Client: What surface does this minibinder cover?

Consultant: It lies across a face of strands and adjoining loops on an Aspergillus CBM-cenC domain-containing protein, where hydrophobic side chains sit among polar and acidic ones. Every structure and effect here is a prediction, with no binding measurement behind it.

Client: The target sequence is: MSCVLTQNPGFEAGMTGYYPSENTIAYVATNHEVAYAGNNFLDIAVTSIAPSGTVSQNLVNLDTTTPHNLTLYVRIDQPIPSALQCTVSASVASAPQDPITSDLIWNAGEWLRLTGLFTPSQADDVLDITGECAFHADFPEYTFNHVFIDEVVLSDCDTE

The starting binder is: GVEEAIRRAIEIGKEYIARVADRAVVQVRLGPADDPAVSLPADPADIDLSAVDDEDVEVDEVQPVVADGYLYLIVHLRRKQ

The predicted pose of the binder on its target:
Amino acid sequence: MSCVLTQNPGFEAGMTGYYPSENTIAYVATNHEVAYAGNNFLDIAVTSIAPSGTVSQNLVNLDTTTPHNLTLYVRIDQPIPSALQCTVSASVASAPQDPITSDLIWNAGEWLRLTGLFTPSQADDVLDITGECAFHADFPEYTFNHVFIDEVVLSDCDTE
Amino acid sequence: GVEEAIRRAIEIGKEYIARVADRAVVQVRLGPADDPAVSLPADPADIDLSAVDDEDVEVDEVQPVVADGYLYLIVHLRRKQ
Repeated sequence: MSCVLTQNPGFEAGMTGYYPSENTIAYVATNHEVAYAGNNFLDIAVTSIAPSGTVSQNLVNLDTTTPHNLTLYVRIDQPIPSALQCTVSASVASAPQDPITSDLIWNAGEWLRLTGLFTPSQADDVLDITGECAFHADFPEYTFNHVFIDEVVLSDCDTE
Repeated sequence: GVEEAIRRAIEIGKEYIARVADRAVVQVRLGPADDPAVSLPADPADIDLSAVDDEDVEVDEVQPVVADGYLYLIVHLRRKQ
């Protein structure tokens, strides 16, 4: 394994290489007891008024003939009422409706590994990581959550 | 009122900051937007934070938002020092 294409995959350099979308509240938190690896992780804050946040990284020099593997670790801070959900998805901007990986996150306090394969359609693209939680008036005390991301690794390495 | 809502946000955010990170974003509800007992300054910067000072956390920003007939505060907190 030698071909990690993502910058700063573990957020150990803070937000370097990453940028939030216009209405996203996101920052890098430092807590080695919470982080999946190292000391840092991305914290996407979601609320009932702004229930979705996206953090992105520019990808360059992708090989359009080679499958790429994306792996990331995701976690939520607070338990979710049983009728509701949080979701993390990762996609490239050239194919926004065809996520590389997407899953429900329902276990607060545990890291879940998400993984997916894709073959790039273009050499330069944007990796978008979106965290979203559903909120509903039937659960008025549940109005915010946090979606944590760590170890965002994109690799195009062949293995024998 | 606003003071009580910010105190609730501080209590919630202190738990998060003690456990997870040096910052927190907390949303709290004040009440129905058309309730005359619920009042805010016209400019969010005019919200008086001196009455809600806390020894462990700092209130960086308070964003009032009206949604679905209710008034909310989105409160940004940070660990002091």

The first design makes V65A in the binder's second strand, where valine rests against target I49. What happens?

Consultant: Predicted affinity rises, and this becomes the template, the design that further mutations build on. Alanine still meets I49, so a smaller side chain may fit more comfortably against that loop.

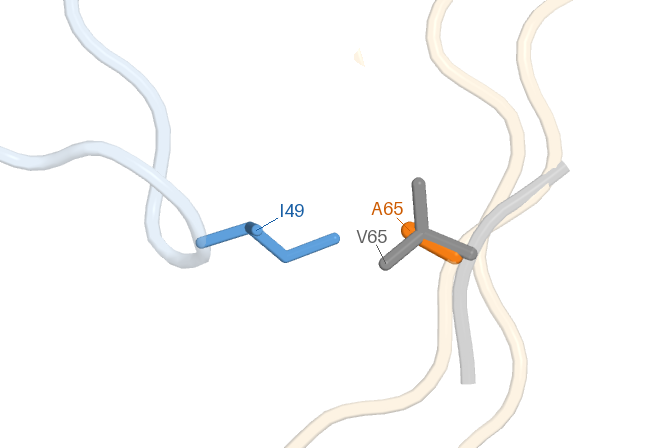
V65A beside target I49, with the old side chain gray, the new one orange and target residues blue. Each close-up shows one of several predicted models, with close polar atoms joined by dashes; some don't hold up in repeat predictions, and the text doesn't count them.

Client: And H76L, in the third strand? The histidine grazes target I25.

Consultant: Predicted binding is about the same, so the template keeps histidine. Leucine only brushes target I25 and Y27, probably too lightly to matter.

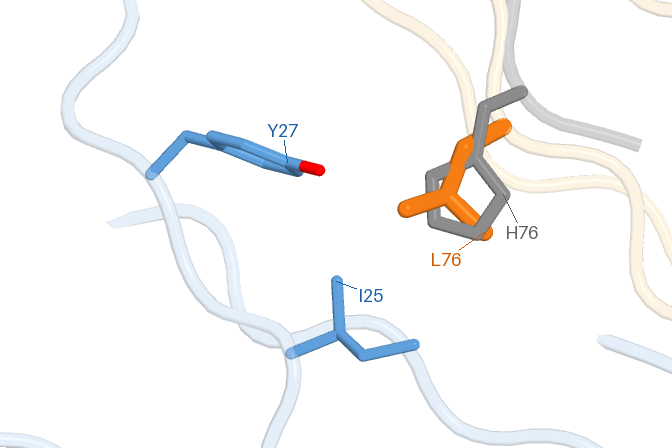
H76L with target I25 and Y27.

Client: On the same strand, binder I74 just reaches target T47 and I49. What does I74M do?

Consultant: It is predicted to improve binding greatly, and joins the template. Methionine settles against target I25 and T47. Binder Q27 gains a hydrogen bond to the backbone of target T143, and binder Y72 gains packing against target S48 and T143. The longer, flexible chain plausibly fills a gap and helps seat its neighbours.

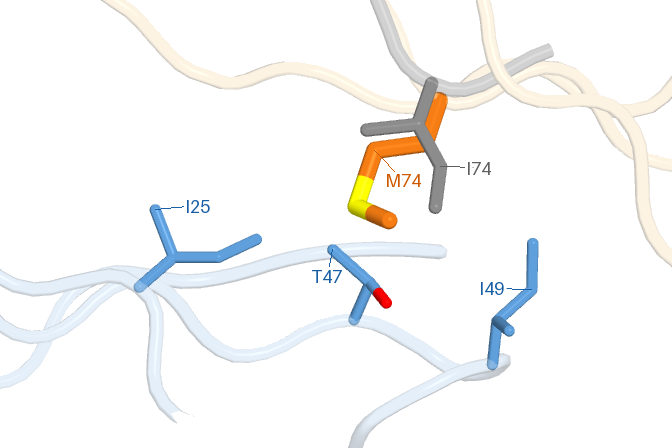
I74M with target I25, T47 and I49.

Client: What about Y16V, in the helix? The tyrosine hydrogen-bonds to target D43 and H146 and lies against D77 and H146.

Consultant: That design is far less likely to bind, by the model, so tyrosine stays. No reliable bound arrangement emerges. Valine has neither the ring's reach nor its hydroxyl, which presumably anchor the helix.

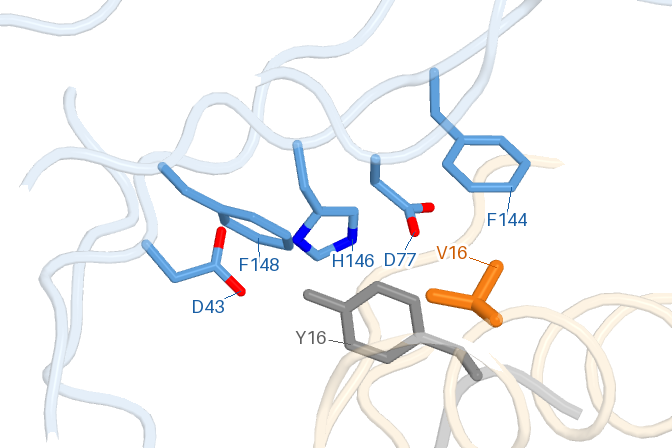
Y16V with target D43, D77, F144, H146 and F148.

Client: In the second strand, binder A67 skims target S48. How does A67L fare?

Consultant: The mutation is predicted to be helpful and is carried forward. Leucine presses against target S48 and I49, while binder Y72 loses its packing with S48. Fuller coverage of the loop seems to outweigh that loss.

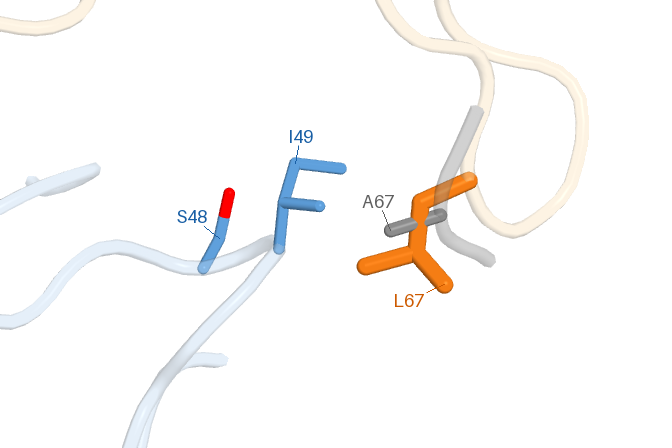
A67L with target S48 and I49.

Client: A21L makes the same swap in a binder loop, where alanine lightly touches target A29. What follows?

Consultant: Predicted affinity falls sharply, and alanine is retained. The model cannot place this binder with confidence. Leucine may be too bulky here or may disturb the loop, but the original faint contact does not settle the cause.

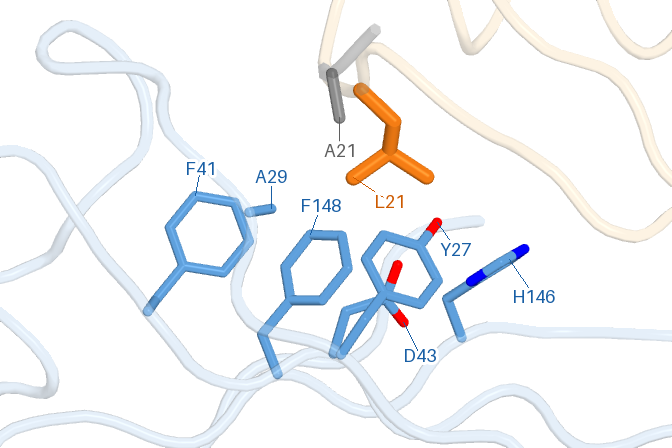
A21L with nearby target residues, including Y27, A29 and F41.

Client: Binder R23, in the first strand, lies against target Y27. What of R23W?

Consultant: It is predicted to be harmless, without a clear gain, so the template is unchanged. Tryptophan also lies against Y27 and makes a backbone hydrogen bond to it. Its broad ring may stand in for arginine's flat guanidinium group.

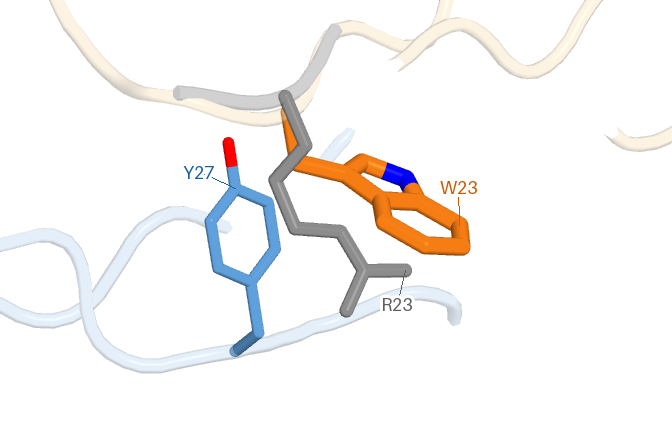
R23W with target Y27.

Client: And V25S, along that strand? Valine contacts target I25 and A45, with a backbone hydrogen bond to H146.

Consultant: This is predicted to impair binding severely and is dropped. Serine makes only glancing contact with target I25, A45, F144 and H146, and that hydrogen bond disappears, although binder R23 gains a backbone bond to target Y27. A small polar group probably leaves this hydrophobic patch poorly filled.

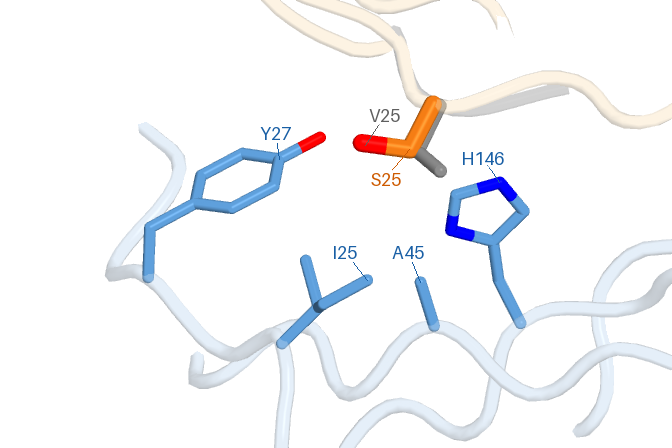
V25S with target I25, Y27, A45 and H146.

Client: Binder Q27, also in the first strand, hydrogen-bonds to target T47, S48 and T143 and nestles against T47, T143 and F144. How does Q27R compare?

Consultant: By the model, the design is much less likely to bind, so glutamine remains. Its placement on the target is uncertain. Glutamine's amide both donates and accepts hydrogen bonds, whereas arginine's longer, charged side chain only donates, and likely cannot fit the same network.

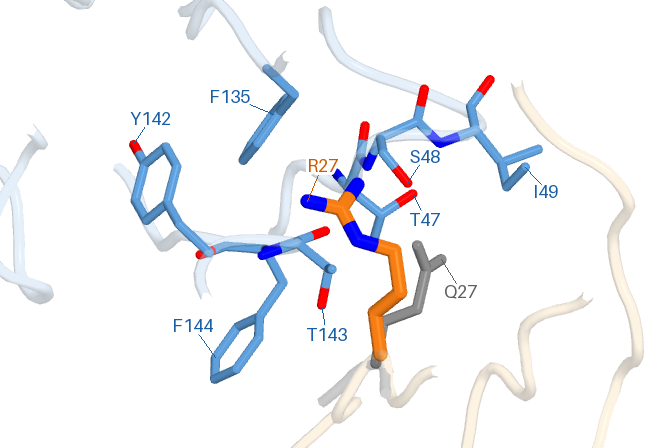
Q27R laid onto the earlier design's pose, with target residues including T47, S48, T143 and F144.

Client: In the helix, binder R19 forms a salt bridge with target D77 and a backbone hydrogen bond to N31. What does R19N do?

Consultant: Predicted affinity falls steeply, and the mutation is left out. No dependable complex is found. Asparagine is short and neutral, so losing the salt bridge is a likely cause.

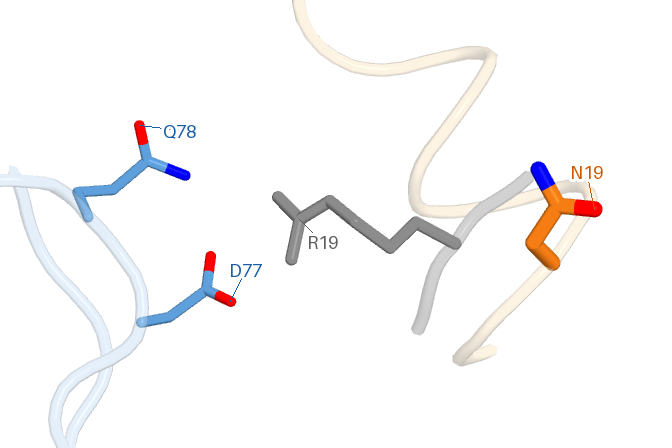
R19N laid onto the earlier design's pose, with target D77 and Q78.

Client: What about Y72H, in the third strand, where tyrosine leans on target I49 and T143?

Consultant: It is predicted to be harmful, so the template keeps tyrosine. Histidine merely skims target S48, I49 and T143. Binder Q27 loses its bond to the T143 backbone, and binder R29 loses its bond to the backbone of target A137 and its contact with P140. The larger ring may brace this whole edge.

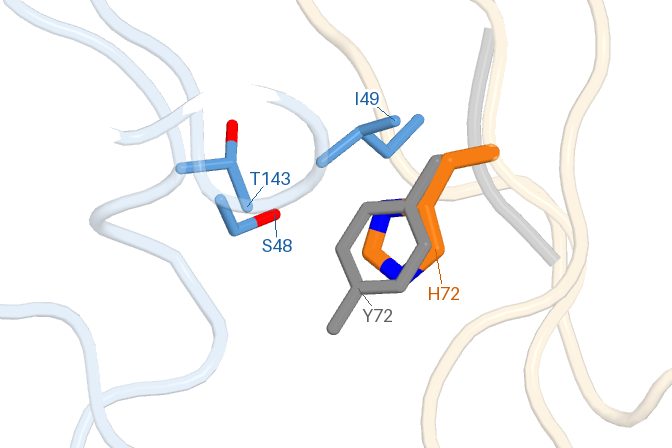
Y72H with target S48, I49 and T143.

Client: Binder I12, in the helix, sits against target F144. How does I12F turn out?

Consultant: The model predicts a large fall in affinity, and isoleucine stays. Phenylalanine meets target Y142 instead. Binder Q27 loses its bond to the target T143 backbone, while binder Y70 and M74 lose their packing with target A137 and I25, respectively. The extra bulk appears to shift the interface.

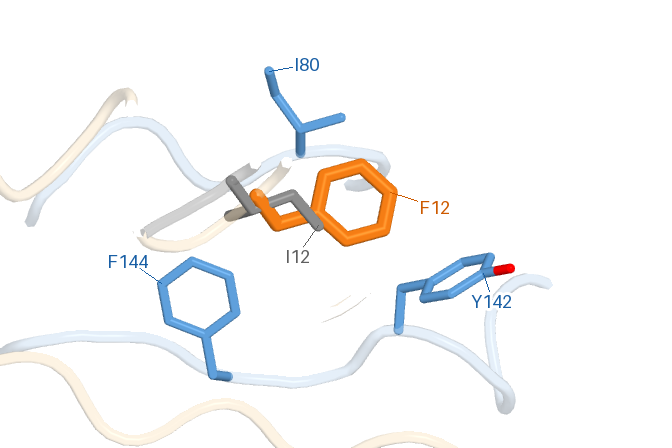
I12F with target I80, Y142 and F144.

Client: Returning to binder R23 and its contact with target Y27, what does R23Q give?

Consultant: It is predicted to be very harmful and is not adopted. Glutamine still lies against Y27, though binder Q27 loses its bond to the target T143 backbone. The contacts hardly explain so large an effect. Since tryptophan is tolerated, size and a broad flat surface may matter more than charge.

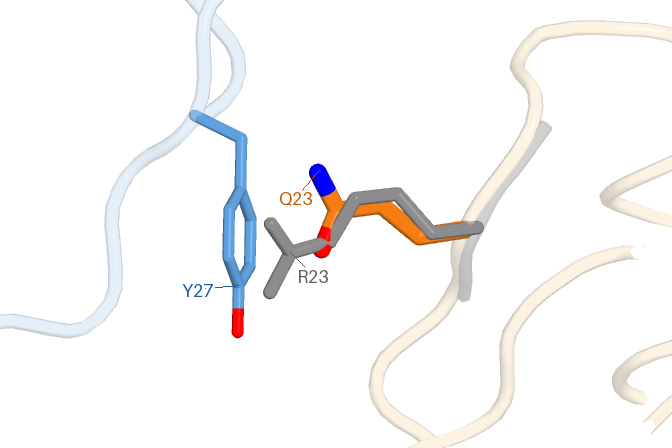
R23Q with target Y27.

Client: And V20I, in the helix? Valine touches target F41 and F148 and makes a backbone hydrogen bond to N31.

Consultant: Predicted affinity is essentially unchanged, so valine stays. Isoleucine preserves those contacts and also reaches target V34. There seems to be room for the extra carbon, but little reward.

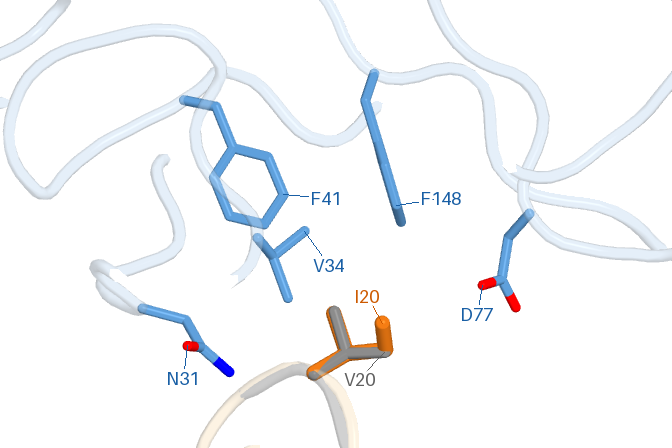
V20I with target N31, V34, F41, D77 and F148.

Client: What of R19W, replacing the helix arginine that pairs with target D77 and bonds through its backbone to N31?

Consultant: It is predicted to impair binding greatly, and the template stands. The model finds no convincing way to seat this design. Both small asparagine and large tryptophan fare badly, which suggests that the position needs a positive charge within reach of D77.

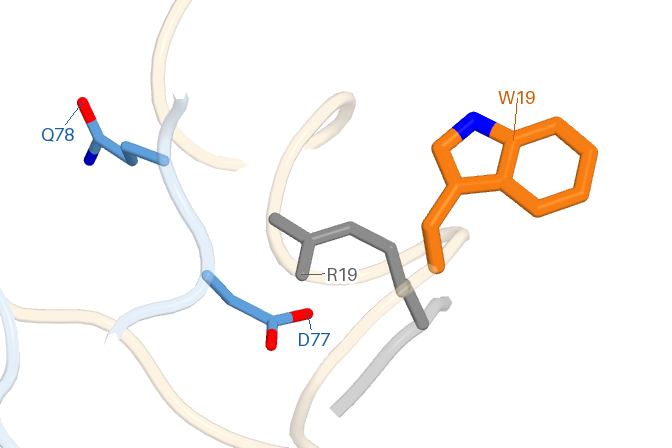
R19W with target D77 and Q78.

Client: Which design comes out best overall?

Consultant: The one carrying V65A, A67L and I74M. By the model, it is far more likely to bind than the starting binder, and its interface is confidently predicted.

Its sequence is: GVEEAIRRAIEIGKEYIARVADRAVVQVRLGPADDPAVSLPADPADIDLSAVDDEDVEVDEVQPAVLDGYLYLMVHLRRKQ

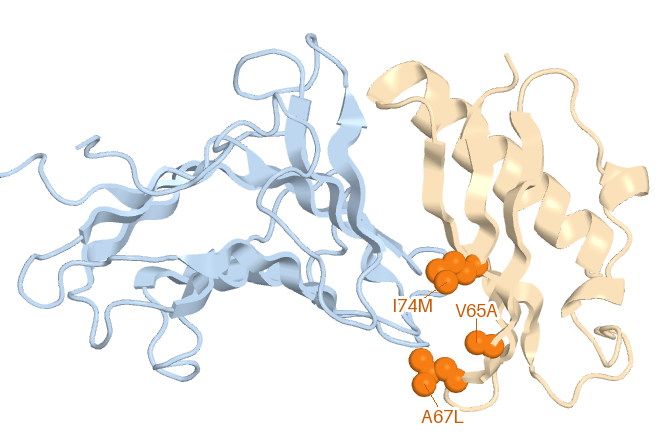
The final complex, with the target pale blue, the binder pale orange and side chains that differ from the start as orange spheres.

Client: So what does this target want from a binder?

Consultant: The predictions favor polar anchors surrounded by well-fitted hydrophobic packing. The anchors are binder Y16, a tyrosine reaching target D43 and H146; binder R19, a long positive side chain facing target D77; and binder Q27, an amide among target T47, S48 and T143.

For packing, they favor branched aliphatic residues at binder positions 12, 20 and 25, and a large side chain with a flat face at 23, against target Y27. Around target I25 and the stretch from T47 to I49, they prefer a binder with small A65, larger L67, aromatic Y72 and flexible M74.

The swaps tried at binder positions 20 and 76 make little predicted difference. The predictions argue against replacing the anchors, adding bulk at 12 or 21, and putting smaller polar residues at 23, 25 or 72.